# Varying a minibinder against a Paracoccaceae cupin domain-containing protein

The target is a cupin domain-containing protein from Paracoccaceae: MRTRSAPPRRTLSRFDTSTFTPLLAFGDSEGTMLWHNISFDAESGTGSYMLVMAPGASSAPHRHRGAEEFYVLEGELIDFDGQIYRAGDFVRLAPGTAHSSLSPEGCKLLVTHWGRTERVGIGELEPLS

The starting design is a 63-residue minibinder: MSRAEFLRRLLRSQLRAKGFPEEEIERIMREFDALGDNEPAQIALYRRYVDGLDDDDRFFPAV

All structures here are computer models of the binder with its target, and every outcome is predicted from them rather than measured.

## The first helix and its target contacts

The first variant makes the binder substitutions F6V, Q14S and D55T. In the first helix, F6 lies against target I78 to F80 and S100 to L102, and Q14 hydrogen-bonds to target S58. Loop residue D55 forms a salt bridge with target R119.

The variant is predicted to bind far worse than the starting design. V6 reaches only target F80, S14 merely grazes S58, and the salt bridge disappears. Any of these losses could contribute.

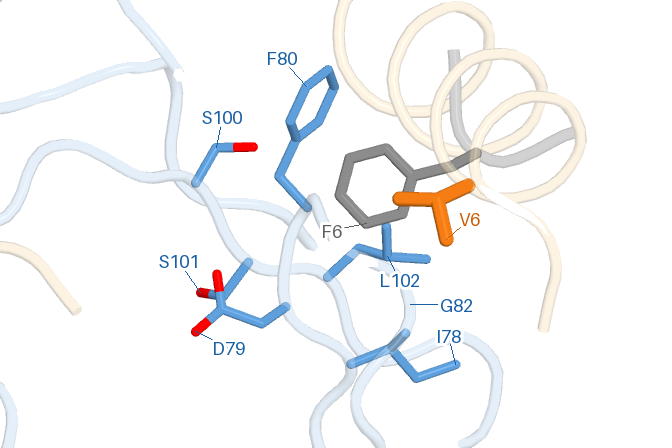
F6V, with the old side chain in gray, the new one in orange, and target residues including I78, F80 and L102 in blue. Here and below, any dashes link polar atoms that lie close in one sampled model; the text counts only contacts that most of the models share.

Next come M1V, F6W and G19R. Binder M1 rests against target I78 and L102, which F6 also touches, while G19 only brushes target S29 and E30.

Predicted binding is sharply reduced. R19 gains a salt bridge with target E30, but V1 has little contact and W6 loses I78 and S101. Tryptophan may fit this patch poorly, though its effect is not isolated.

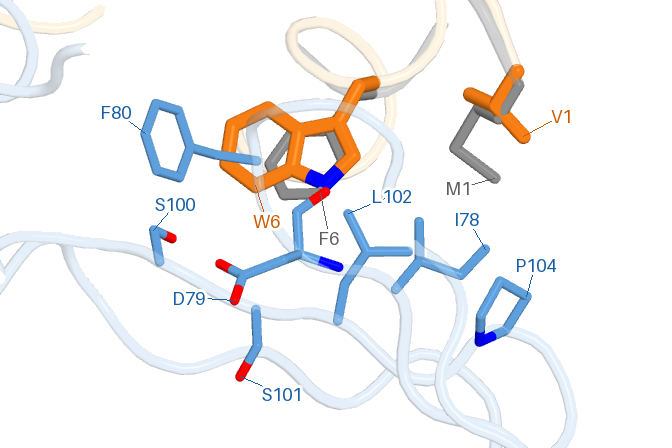
F6W and M1V near target I78, F80 and L102.

S13T is paired with R47L. Binder S13 hydrogen-bonds to target S58 and the backbone of G56 and S58. R47, in the third helix, skims target I122 and G123.

This pair underperforms badly in silico. L47 meets target I122, but T13 loses the backbone bonds, and binder A17 loses its own to target S29 and E30. Threonine's extra methyl group may disturb how the helix sits.

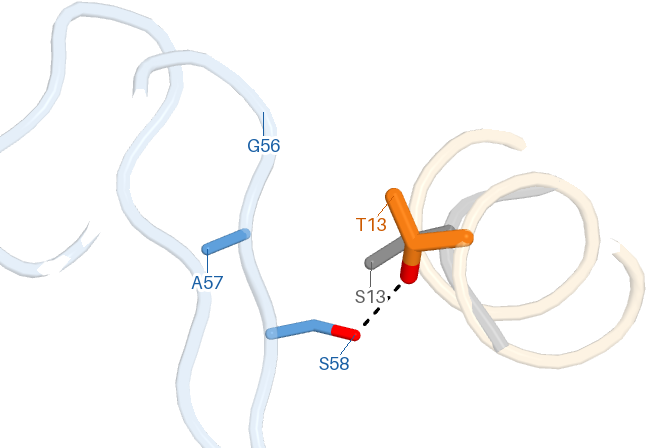
S13T beside target G56, A57 and S58.

Another variant combines F6Y, R47A and P61I. Binder F6 covers the patch around target F80, R47 makes little contact, and P61, in the C-terminal loop, nestles among target L23, W35, F40 and Y49.

It outperforms the start in silico and becomes the best design so far, carrying all three substitutions forward. Y6 keeps most of the ring's packing and adds hydrogen bonds to target S100 and the backbone of I78, F80 and S100. I61 keeps proline's partners, and A47 only grazes target I122. The tyrosine hydroxyl is a plausible source of the gain, though credit cannot be divided.

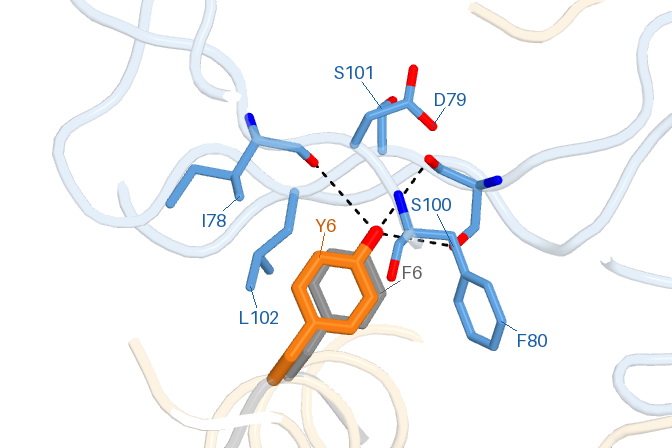
F6Y among target I78, D79, F80, S100 and L102.

## The C-terminal loop and the helices

D51H, R58M and V63T are tried together. Binder D51, in the third helix, touches target G121 and hydrogen-bonds to the I122 backbone. R58 makes only glancing contact. Terminal V63 sits against target L51 and V111, with its backbone bonded to S59, H99 and S101.

The combination is predicted to weaken binding greatly. H51 moves to target L23 and W35, M58 meets F26, and T63 loses L51 and its bonds to S59 and H99. A polar side chain may suit this hydrophobic site poorly, and the shift at position 51 could also matter.

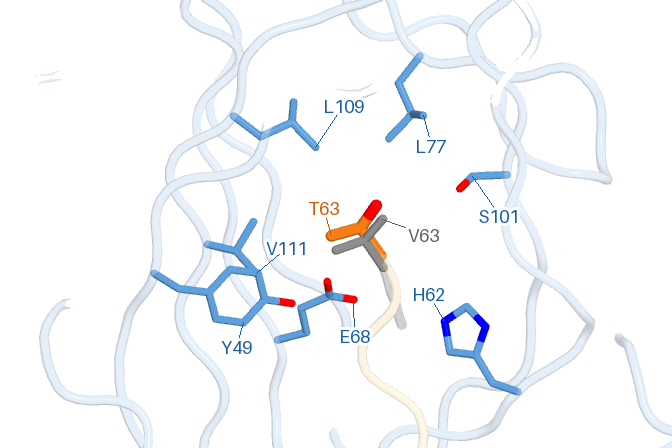
V63T near target E68, S101, L109 and V111.

Y6F and S13A each remove a binder hydroxyl. Y6 has been bonding around target I78, F80 and S100, and S13 to target G56 and S58.

Predicted binding is reduced relative to the best design so far. F6 still lies against the same patch, but both positions lose their hydrogen bonds. This suggests that at least one hydroxyl matters.

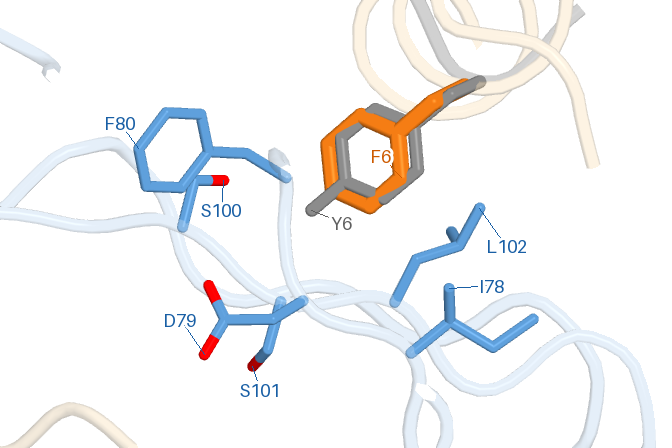
Y6F beside target I78, F80, S100 and L102.

D51S and I61V shorten two binder side chains. D51 bonds to the target I122 backbone, and I61 occupies the hydrophobic site at target L23, W35, F40 and Y49.

Predicted binding is essentially unchanged, and neither is kept. S51 has no lasting contact, while V61 trades target W35 for F26 and H113. Binder D55 forms a salt bridge with target R119 here, which may offset the losses. The D51 bond appears dispensable in this setting.

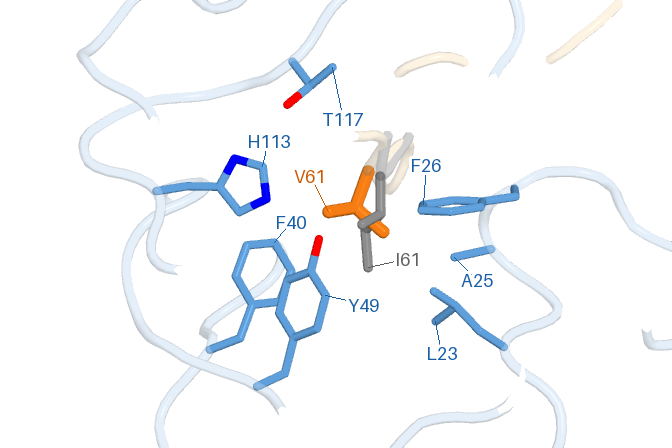
I61V among target L23, F26, F40, Y49 and H113.

The next substitutions are K18R and F60Y. Binder K18, in the first helix, sits near the similarly charged target R119. Loop residue F60 contacts target H62 and T117 to R119.

The pair is predicted to strengthen binding, and both enter the best design so far. R18 remains near target R119 but now touches G27, while Y60 settles against F26 and T117. Binder D55 also gains contact with target G27 and a salt bridge with R119. A closer fit around target F26 and G27 may explain the gain.

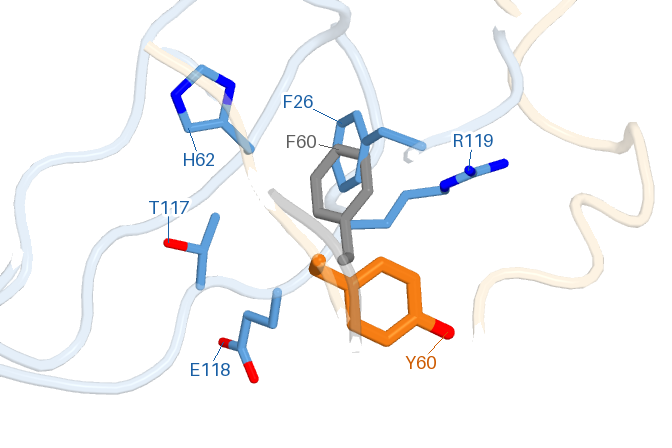
F60Y near target F26, H62, T117 and R119.

## Around target F80, I122 and F26

R3Q, I43M and A62G span the binder. R3 lies against target F80 and bonds to its backbone, I43 in the third helix touches target I122, and A62 fits against target F26 and H62.

The variant is predicted to bind about as well as the best design so far, which stands. Q3 keeps the backbone bond, M43 reaches both F80 and I122, and G62 makes only faint contacts. Any gains and losses seem small or balanced.

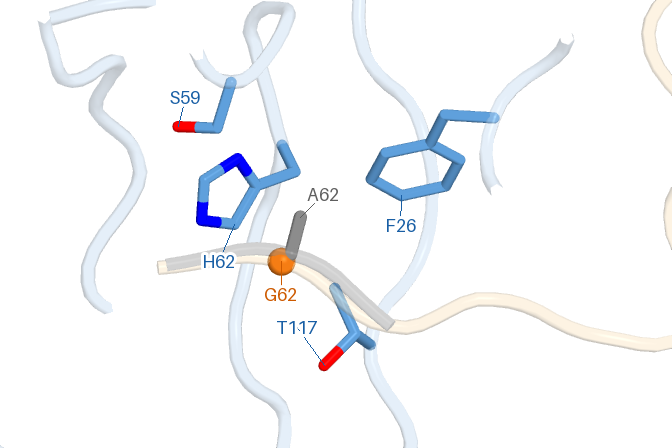
A62G near target F26, S59, H62 and T117.

I43M is then paired with D56A. Binder I43 touches target I122, whereas loop residue D56 has no consistent partner.

Predicted binding is about the same, so neither is retained. A56 also stays clear of the target. M43 gains target F80 as binder L7 loses it, possibly an even exchange.

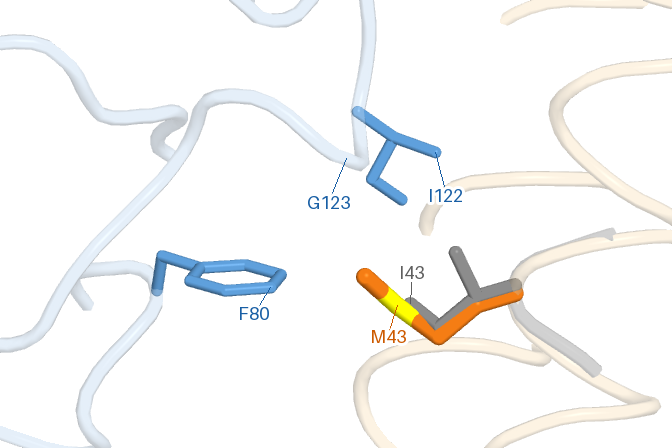
I43M beside target F80, I122 and G123.

R18K restores the original lysine alongside Y46H. Binder R18 touches target G27, and Y46, in the third helix, lies against target P61 and I122.

This variant underperforms in silico. K18 and binder D55 both lose target G27, and H46 keeps I122 but loses P61. Either smaller side chain may cover the target less well.

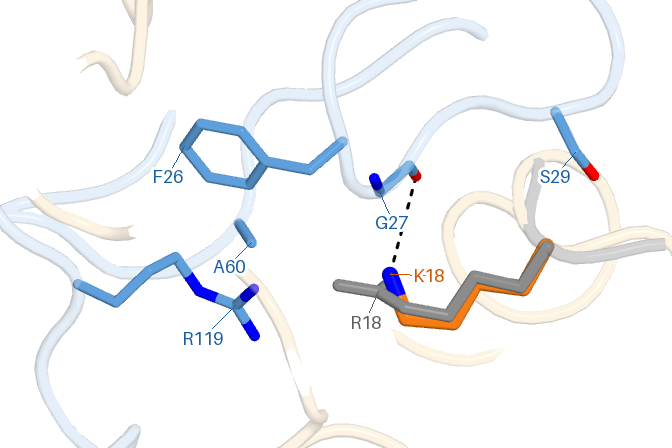
R18K near target F26, G27 and R119.

R3Q and I43M are now tested as a pair. Binder R3 contacts target F80, and I43 contacts target I122.

Predicted binding hardly moves, and the pair is set aside. Q3 keeps the backbone bond, and M43 again replaces binder L7 against target F80. Since the outcome is similar with A62G included, that substitution seems to matter little.

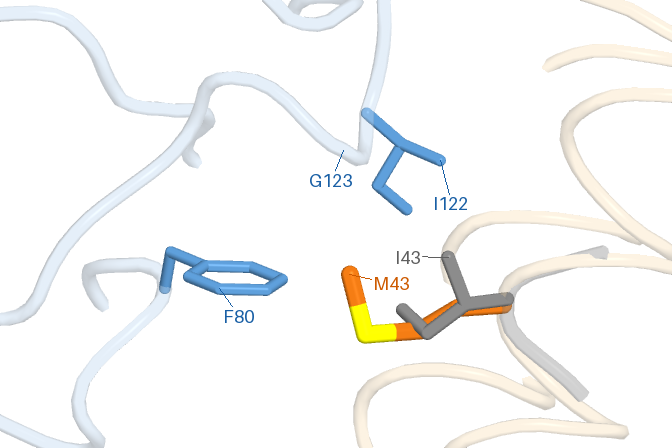
I43M with target F80, I122 and G123.

R3Q is also combined with A62G, altering the binder's contact with target F80 and its methyl group against target F26 and H62.

Predicted binding is again roughly unchanged, and neither is carried forward. Q3 holds its hydrogen bond while G62 only brushes its surroundings. Neither arginine's charge nor alanine's methyl appears essential.

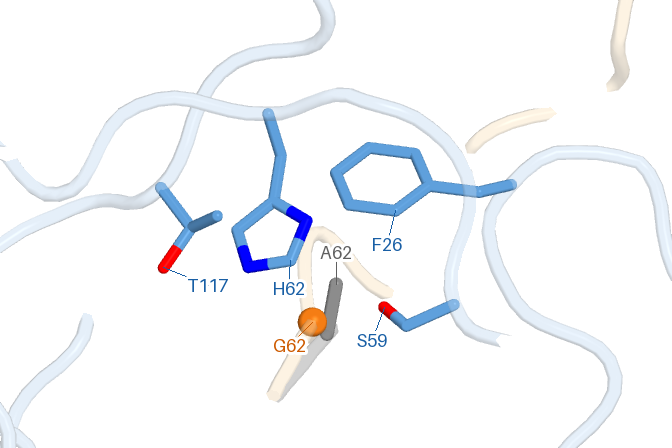
A62G beside target F26, S59 and H62.

## Along the first helix and across to the loop

The following variant carries L10Y, D51M and D55Q. Binder L10, in the first helix, touches target S100. D51 bonds to the target I122 backbone, and D55 pairs with target R119.

It is predicted to bind much worse. Y10 gains contacts including target S58, S59 and P61, but binder Y6 loses its bonds to the I78 and F80 backbone. M51 keeps only target G121, and Q55 loses contact. Crowding beside Y6 and the missing salt bridge are both plausible causes.

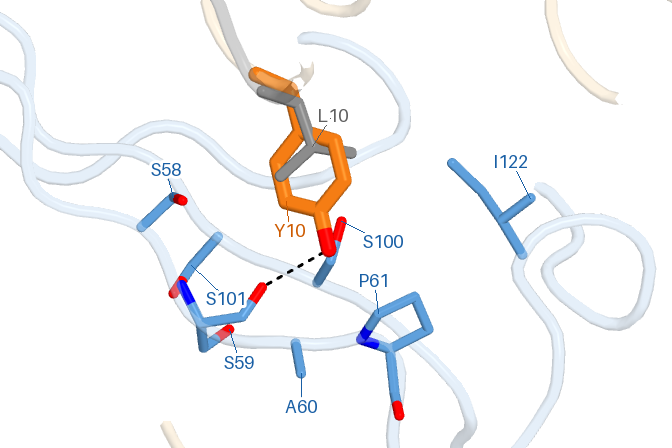
L10Y among target S58, S59, P61, S100 and I122.

R9W and A47F introduce aromatic rings. Binder R9 lies against target L102, and A47 just reaches target I122.

These substitutions are predicted to weaken binding. W9 adds target P104, but F47 finds no stable partner. Binder M1 loses target I78 and L102, and binder D51 loses target G121. The added bulk may displace existing contacts.

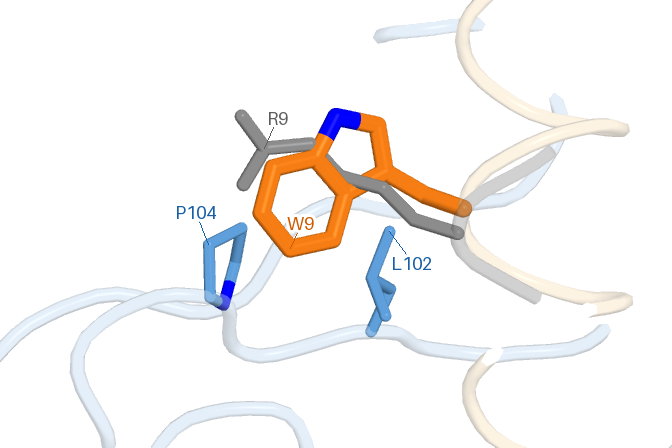
R9W beside target L102 and P104.

R3K, A47L and Y60H follow. Binder R3 bonds to the target F80 backbone, A47 skims target I122, and Y60 rests against target F26 and T117.

Predicted binding is reduced. K3 loses the backbone bond that glutamine preserves, and H60 swaps packing against T117 for a bond to its backbone. L47 meets target I122, but binder D51 loses G121 and I122. Leucine or phenylalanine at 47 may crowd this region, although neither is tested alone.

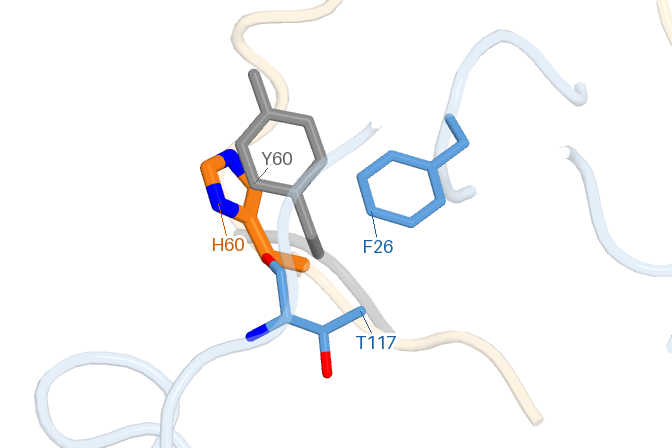
Y60H near target F26 and T117.

Y6M is combined with D51W. Binder Y6 packs and hydrogen-bonds around target F80 and S100, while D51 sits against target G121 and I122.

The variant underperforms severely in silico. Its placement on the target is too uncertain to assign contacts. Methionine lacks tyrosine's ring and hydroxyl, and tryptophan may be too large at 51, but these explanations rest on chemistry alone.

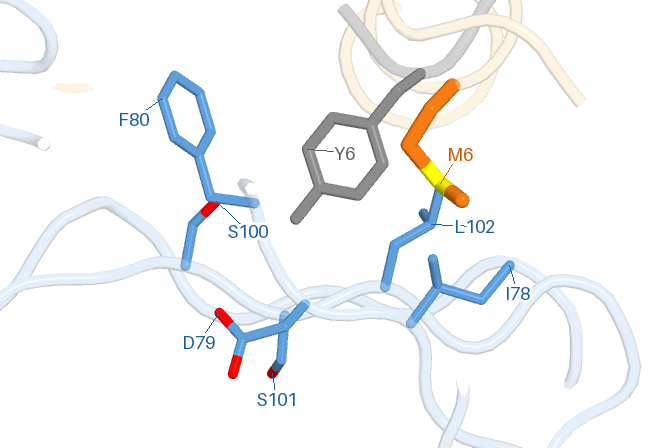
Y6M near target I78, F80 and S100, with the variant overlaid on the earlier design's pose.

Another pairing is R3Q with D56A. Binder R3 touches and bonds to target F80, and D56 has no regular target contact.

Predicted binding stays level, leaving the best design so far in place. Q3 preserves the backbone bond and A56 remains unengaged, consistent with both being tolerated.

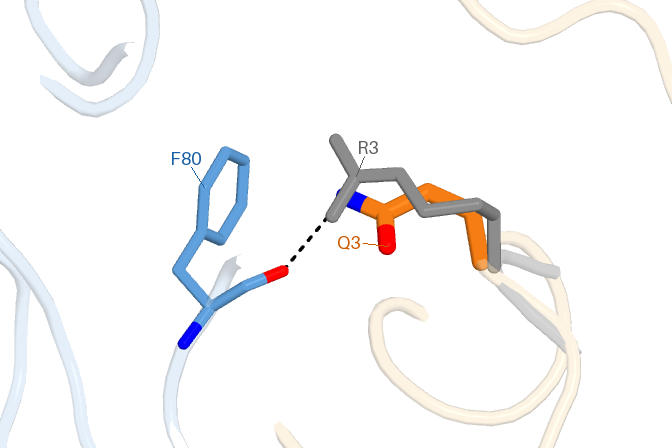
R3Q beside target F80.

S13L and L53E alter the binder's first helix and loop. S13 bonds to target G56 and S58, and the L53 backbone bonds to target R119.

Predicted binding is greatly reduced. L13 touches target G56, S58 and L102 without hydrogen bonds, and E53 loses contact, although binder D54 gains a salt bridge with target R119. Every replacement of S13 loses its bonds to the target backbone and appears in a poorer variant, suggesting that serine suits this spot.

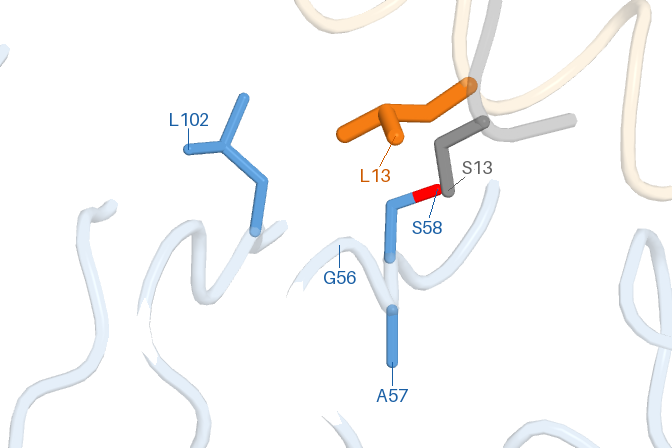
S13L among target G56, A57, S58 and L102.

## What the target favors

The best design overall carries F6Y, K18R, R47A, F60Y and P61I. It is predicted to bind better than the start, with a confidently modeled interface.

Its sequence is: MSRAEYLRRLLRSQLRARGFPEEEIERIMREFDALGDNEPAQIALYARYVDGLDDDDRFYIAV

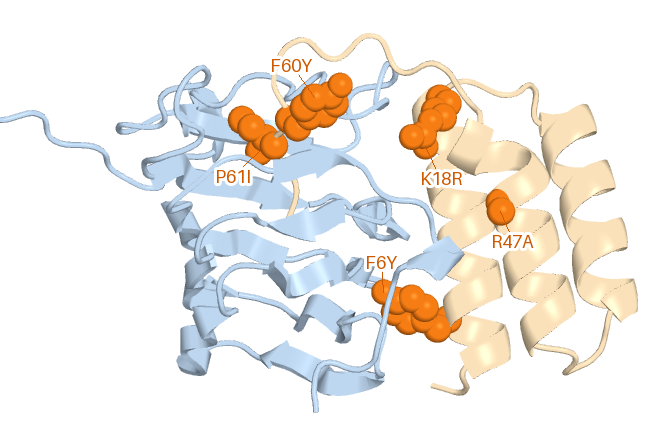
The final complex, with the target in pale blue, the binder in pale orange, and side chains that differ from the start as orange spheres.

In the binder's first helix, the predictions favor tyrosine at 6, which combines packing and hydrogen bonds around target I78, F80 and S100, and a small serine at 13 to bond with target G56 and S58. Binder Q14 and A17 add bonds to target S58, S29 and E30, and arginine at 18 reaches target G27.

In the binder's C-terminal loop, they favor aspartate at 55 opposite target R119, tyrosine at 60 against target F26, isoleucine or perhaps valine at 61 near target L23, F40 and Y49, and valine at 63 against target L51, L109 and V111. In the third helix, tyrosine at 46 covers target P61 and I122. R3Q, I43M, D56A and A62G appear tolerated, without predicted gain.

The predictions argue against replacing binder Y6 or S13, removing the charge at 55, making 63 polar, or adding bulk at 9, 10, 47 or 51. Because substitutions come in groups, these preferences are inferences, but the recurring pattern favors side chains that add contacts while leaving their neighbors' packing and hydrogen bonds intact.